Q: The target is a eukaryotic 14-3-3 domain-containing protein: MSVNASSETYLERVGIVDKSREAYQAAFDISTENMQPTHPIRLGLALNFSVFYYEILGSREQACELAKKAFDDAIAELDQLTEDSYKDSTLIMQLLRDNLTLWTSDNTEETEEGREN

The starting minibinder is: DKIDRDEILEMLSDLAIEIVAFFIKYLKKIRNGDDDDDDGDDVEEIKKEIIKLFKKSIVFMKKYLKKR

This is the structural model for those sequences.
């Protein structure tokens, strides 16, 4: 039945989005409970989950909050970086900050926040 | 911004699924402890695979930032 083509595509997308959100939330919760803030997997989860919030869920405020908290928590524990992972961790932290800058620049006129060194 | 949202969704959902599978494997190894050998090596290999996936997503994220 061709009449249902748009509805099936819509329902399929909603299903994938919801399953992905649940998976990200579960993985994010496990990572924050079991890994240090500087761990590249924890940081990578935060990065990708924050982009999911921004691009897929359309929630800029949640995306910024998640990315900022992950970045700030990692900064507070930089002495936990290891030789095996510090390059990956600092690269992901840089991307978190780049996204924050991008997402707050879109807000633009309120520049006080855009000035985070 | 003309990043394809379907492409973003697919990349992010695949990554989420792999990471959940990693944590389930990790928890099972901690609970059992029966599987001999290289518990640490298995976990380390899974971590390396996930980091590889994040590096792939980093290439995508750099493309995303360029569009802005």
């Amino acid at each position: 039945m061709s009449v249902n083509a748009s509805s099936e595509t819509y329902l399929e997308r909603v299903g994938i989005v919801d399953k992905s959100r649940e998976a990200y939330q579960a993985a994010f919760d496990i990572s924050t409970e079991n890994m240090q803030p500087t761990h590249p997997i924890r940081l990578g989860l935060a990065l990708n989950f924050s982009v999911f919030y921004y691009e897929i869920l359309g929630s800029r405020e949640q995306a910024c909050e998640l990315a900022k908290k992950a970045f700030d928590d990692a900064i507070a524990e930089l002495d936990q970086l290891t030789e095996d992972s510090y390059k990956d961790s600092t690269l992901i932290m840089q991307l978190l900050r780049d996204n924050l800058t991008l997402w707050t620049s879109d807000n633009t006129e309120e520049t006080e926040e855009g000035r985070e060194n | 911004d003309k990043i394809d949202r379907d492409e973003i969704l697919e990349m992010l959902s695949d990554l989420a699924i792999e990471i959940v599978a990693f944590f389930i494997k990790y928890l099972k190894k901690i609970r059992n402890g029966d599987d001999d050998d290289d518990d640490g090596d298995d976990v380390e290999e899974i971590k390396k695979e996930i980091i590889k996936l994040f590096k792939k997503s980093i290439v995508f994220m750099k493309k995303y930032l360029k569009k802005r």

A: All structures and binding outcomes here are computational estimates, and none has been measured.

Q: I only have budget for variants that improve predicted binding. Does L9F+F23L+R68I in the binder qualify?

A: It doesn't; predicted binding goes down. In the starting design, L9 and F23 of the first helix cover hydrophobic target residues, including V17 and I30 respectively, while R68 in the tail forms a salt bridge with the target's D106. The variant has no reliable pose, so no single replacement can be blamed.

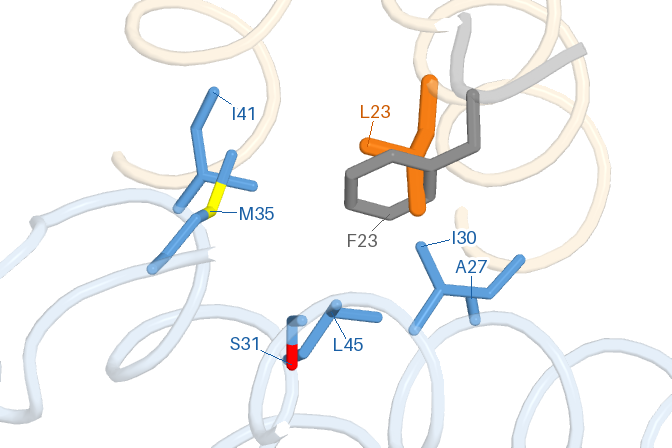
F23L, laid onto the earlier pose near target A27, I30 and L45, with the old side chain gray, the new one orange and target residues blue. Only one of the repeated predictions is pictured each time, with dashes for its possible hydrogen bonds; some don't hold up in repeat predictions, and the text doesn't count them.

Q: Is the predicted effect of D1Y+D6Q+I51F on affinity positive, negative, or null?

A: Negative. D1 has no lasting contact, but D6 pairs with the target's R13, and I51 of the second helix rests on target P40 and I41. Losing the charge pair or crowding that patch could hurt, though the variant's placement is too uncertain to tell.

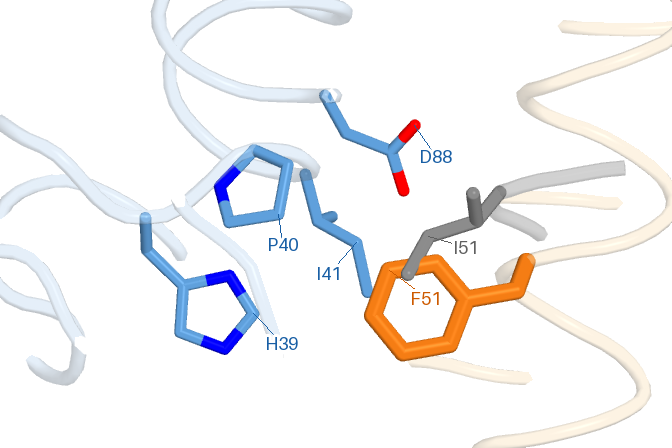
I51F near target P40, I41 and D88.

Q: Will S13M let the binder engage the target more strongly?

A: No, less strongly, by prediction. S13 only grazes the target's I16 and S20, and methionine alone leaves the binder without a dependable pose. There may be little room here for a long side chain.

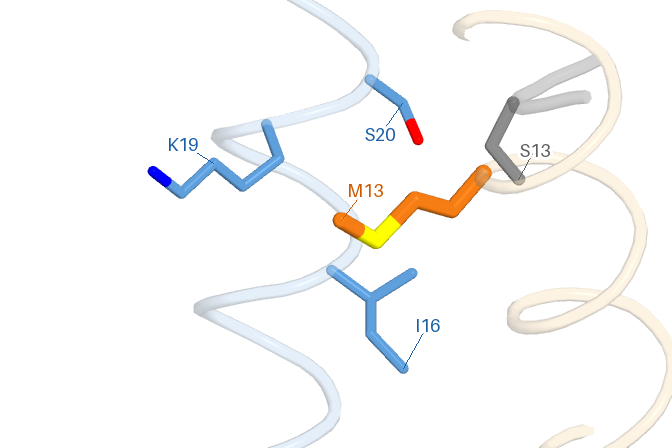
S13M near target I16, K19 and S20.

Q: Will the target be bound less tightly after F54M+I58L+Y64F?

A: No, the prediction is more tightly, making this the best design so far. The pose shifts. M54 keeps phenylalanine's contacts with target G44, L45 and N48 but leaves I41. Position 58 moves from target L91 and L95 to L47, N48 and V51. F64, lacking the hydroxyl, gives up hydrogen bonds to target E55 and W103 and lies against I56. These nonpolar side chains may seat the second helix better, but they share the credit.

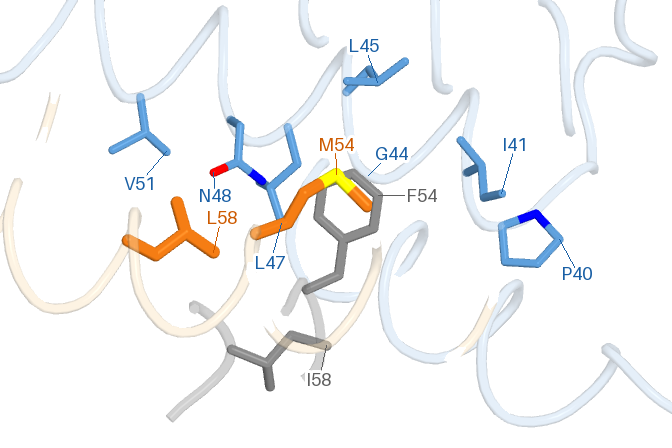
F54M and I58L near target G44, L45, L47, N48 and V51.

Q: On that new background, does R5M+D6Y+L12G qualify as an improvement?

A: It doesn't; predicted binding drops, and no clear pose emerges. Replacing R5 removes a like charge near the target's R13, but D6Y also removes the salt bridge to it. Glycine strips away the side chain that meets target I56 and tends to loosen helices.

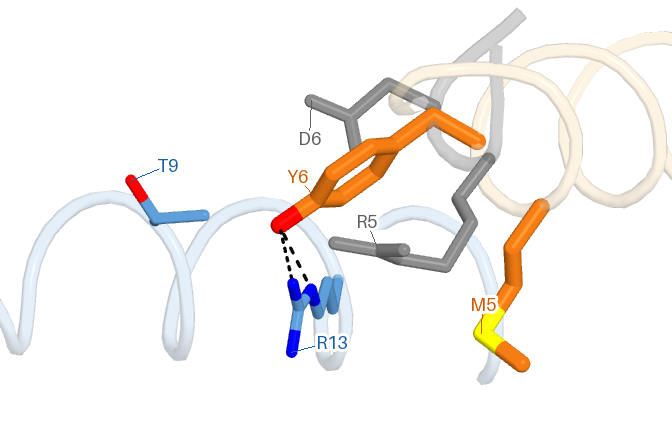
D6Y and R5M near target T9 and R13.

Q: Is the effect of V20Y+L27V+K67L positive, negative, or null?

A: Positive in the predictions, so this becomes the best design so far. V20 touches target A23, whereas Y20 reaches A26 and A27, whose small side chains plausibly leave room for a ring. V27 settles against target I30, which leucine only brushed. Position 67 has no steady contact either way, and no replacement is isolated.

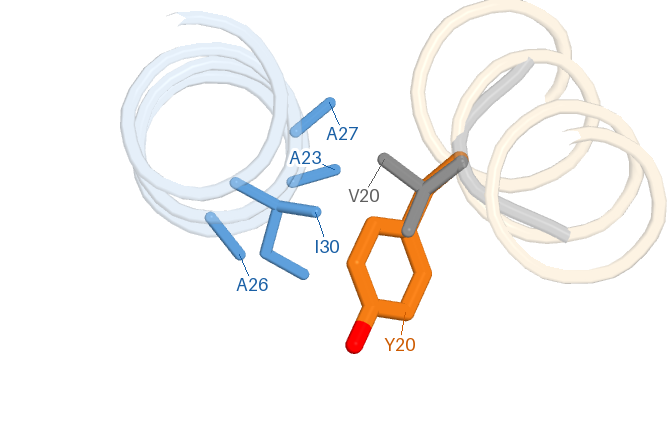
V20Y near target A23, A26, A27 and I30.

Q: Will K2R+F23V+I24E make the binder engage more strongly?

A: Yes, it is predicted to, and all three carry forward. F23 spans a broad target patch from A27 to L45, of which valine keeps just I30 and L45. E24 leans on target I30 more than isoleucine did, and the binder's Y20 now reaches it too. Position 2 stays clear of the target. Perhaps less bulk at 23 lets its neighbors close in.

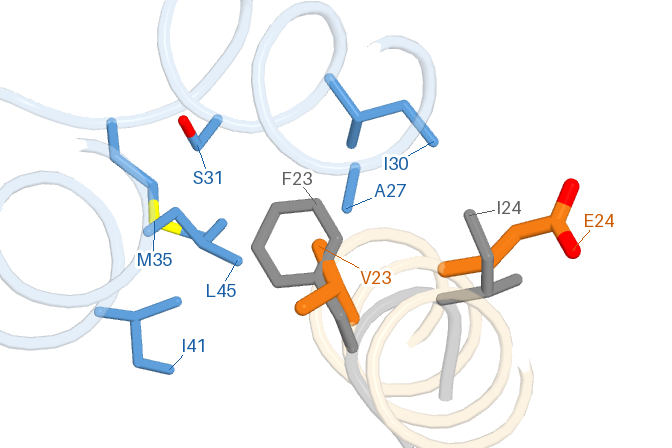
F23V and I24E near target A27, I30, M35 and L45.

Q: Will the target be held less tightly after S13W+Y26H+L65H?

A: Yes, far less tightly in the model, with no trustworthy pose. S13 makes a backbone hydrogen bond with target S20, Y26 covers target M35 and I41 while hydrogen bonding to H39, and L65 touches target E55. Tryptophan may crowd position 13, as methionine seemed to, though either histidine could contribute.

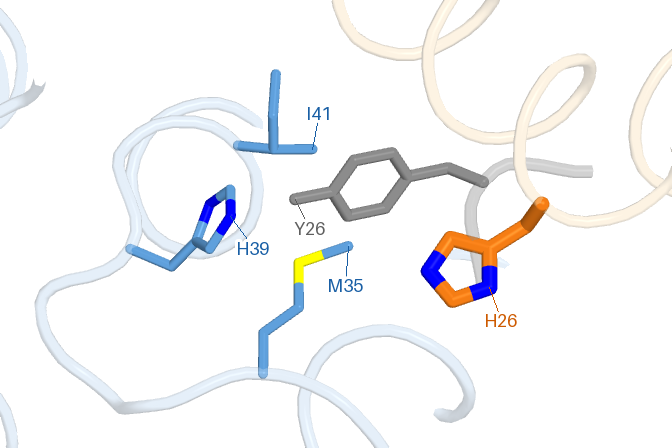
Y26H near target M35, H39 and I41.

Q: Does E10Q+I50Y+L65S earn a place in my budget?

A: It doesn't; computed binding goes down. Q10, like E10, skims target I16. Y50 extends beyond target I41 to hydrogen bond with the backbone of G44 and L45, and S65 adds a hydrogen bond to target E55. However, the binder's M54 loses target L45 and its M61 loses N48, so the new bonds may come at the expense of existing packing.

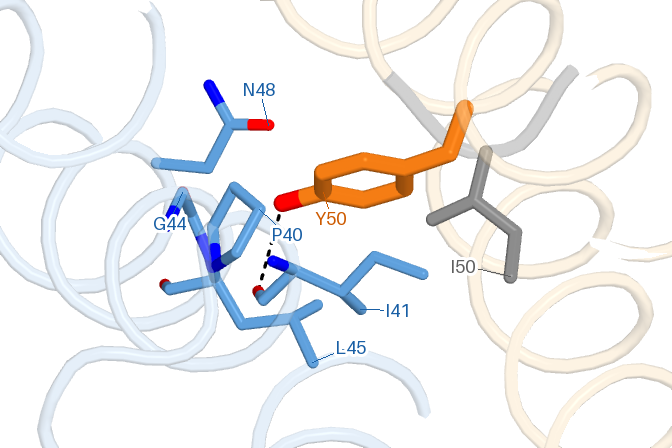
I50Y near target I41, G44 and L45.

Q: Is the effect of S57P positive, negative, or null?

A: Negative, as computed. Serine hydrogen bonds to the target's Y24, while proline makes only glancing contact with Y24 and N48. The binder's M61 also loses target N48. The missing hydroxyl and proline's tendency to distort a helix are both plausible causes.

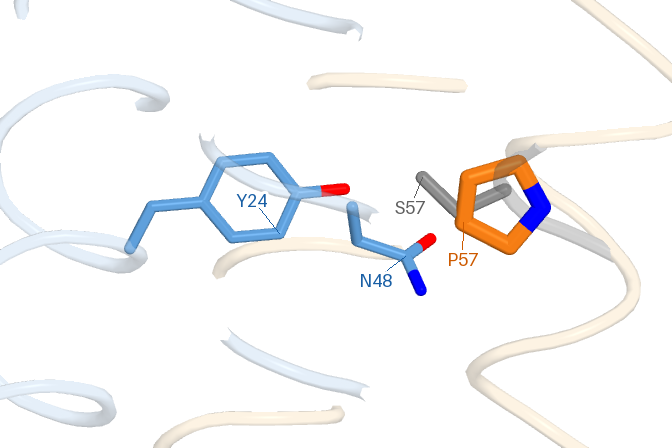
S57P near target Y24 and N48.

Q: Will I17M+I50Y+L65K let the binder engage more strongly?

A: No, it is predicted to engage much less strongly. M17 stays peripheral, brushing target K19 as well as A23, and K65 touches target E55 without forming a salt bridge. Y50 again reaches target G44 and L45, M54 again loses L45, and the binder's K47 leaves target I41. The repetition suggests tyrosine competes with M54, though it is never tried alone.

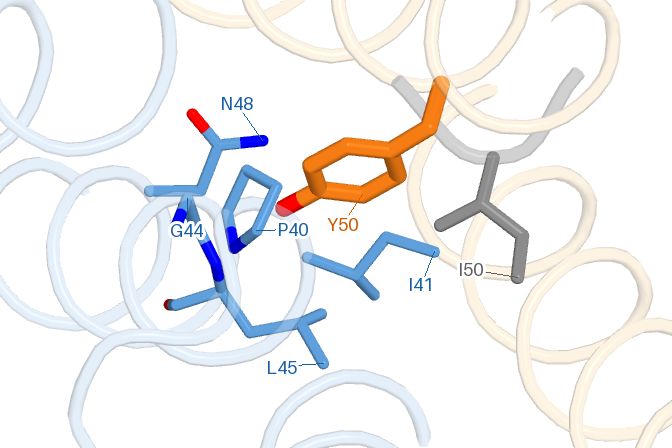
I50Y beside target P40, I41, G44 and L45.

Q: Will the target be bound less tightly after L65A?

A: No, more tightly by prediction, giving a new best design so far. Both side chains touch target E55, so the contacts don't explain the gain. Alanine favors helices and may sit more comfortably than a bulky hydrophobic group beside that charge.

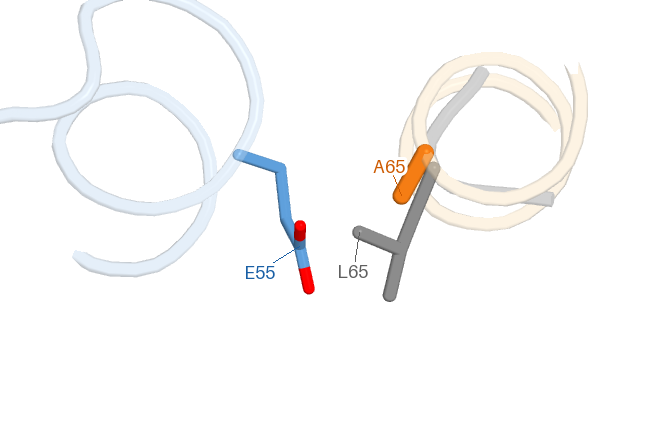
L65A near target E55.

Q: Does I19L+V23W+R31Q qualify as an improvement?

A: It doesn't; predicted binding falls sharply and the pose becomes uncertain. I19 lightly touches target Y24 and L45, V23 fits against target I30 and L45, and R31 hydrogen bonds to target N34. Tryptophan may overfill the space around valine, but the other replacements remain suspects.

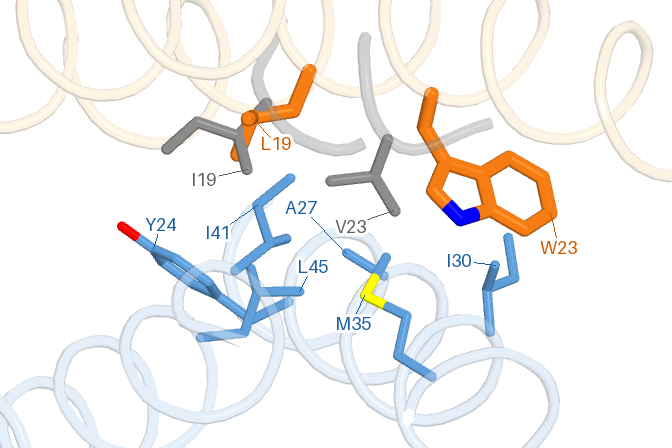
V23W and I19L, laid onto the earlier pose near target Y24, I30 and L45.

Q: Is the effect of D6E+I51L+A65G positive, negative, or null?

A: Essentially null in the predictions, so none is kept. Glutamate preserves the salt bridge to target R13. Position 51 trades a faint contact with target D88 for packing on P40, while glycine nearly loses target E55. These changes may be minor or may cancel.

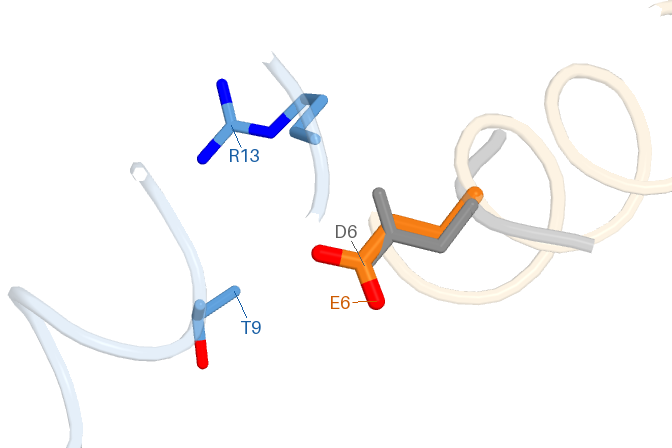
D6E near target T9 and R13.

Q: Will Y20E+I51L+M61L make the binder engage more strongly?

A: No, about as strongly, as modelled, and these are not kept either. E20 retains target A23, A26 and A27 but loses I30, so a ring seems optional here. L51 again meets target P40. L61 keeps target V51, F52 and I56 but loses N48, which gains a hydrogen bond from the binder's S57.

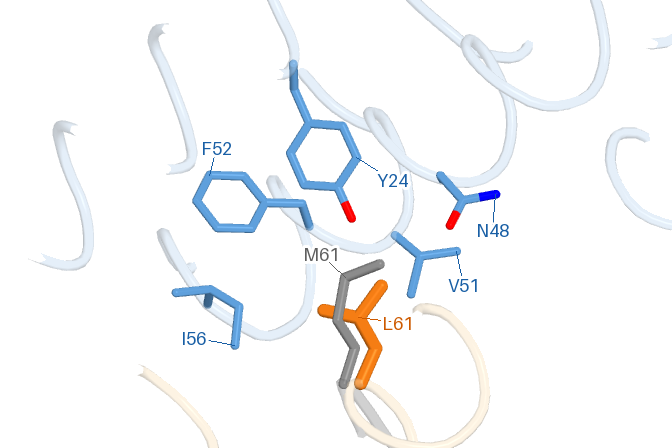
M61L near target N48, V51, F52 and I56.

Q: Will the target be bound less tightly after K47Q?

A: No, about equally tightly by prediction, so lysine stays. Both residues rest on target I41, suggesting that this contact doesn't need the charge.

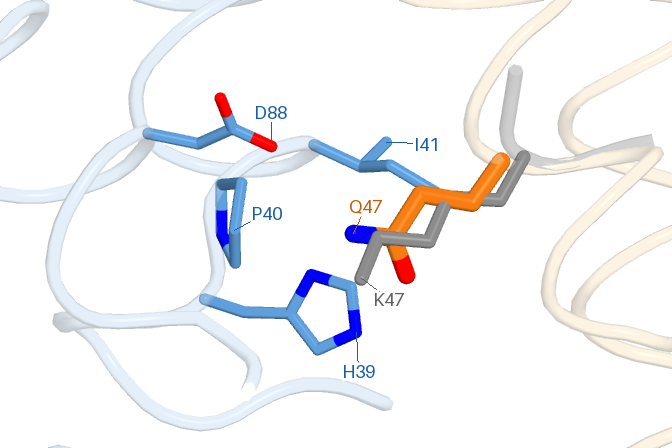
K47Q near target P40 and I41.

Q: Which design is best overall?

A: The one combining F54M+I58L+Y64F, V20Y+L27V+K67L, K2R+F23V+I24E and L65A, predicted to bind far better than the start: DRIDRDEILEMLSDLAIEIYAFVEKYVKKIRNGDDDDDDGDDVEEIKKEIIKLMKKSLVFMKKFAKLR

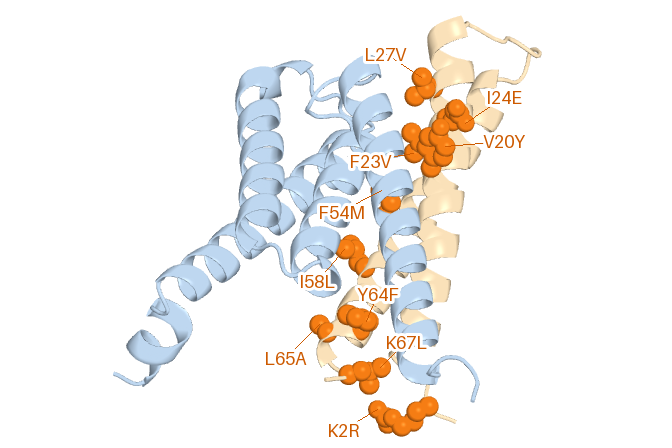
The final complex, with the target pale blue, the binder pale orange and side chains that differ from the start as orange spheres.

Q: What does this target want from a binder?

A: The predictions favor two helices with mostly nonpolar contacts, although many preferences rest on grouped replacements. On the first, Y20 and compact valines at 23 and 27 surround target I30, while Y26 covers target M35, H39 and I41. On the second, I50, M54, L58, M61 and F64 follow the target from I41 to I56, with a small alanine at 65.

The favored polar partners are an acidic residue at 6 for target R13, serine at 57 for target Y24, and R31 for target N34. The predictions argue against bulk at 13 and proline at 57, and more tentatively against tryptophan at 23, tyrosine at 50 and glycine at 12.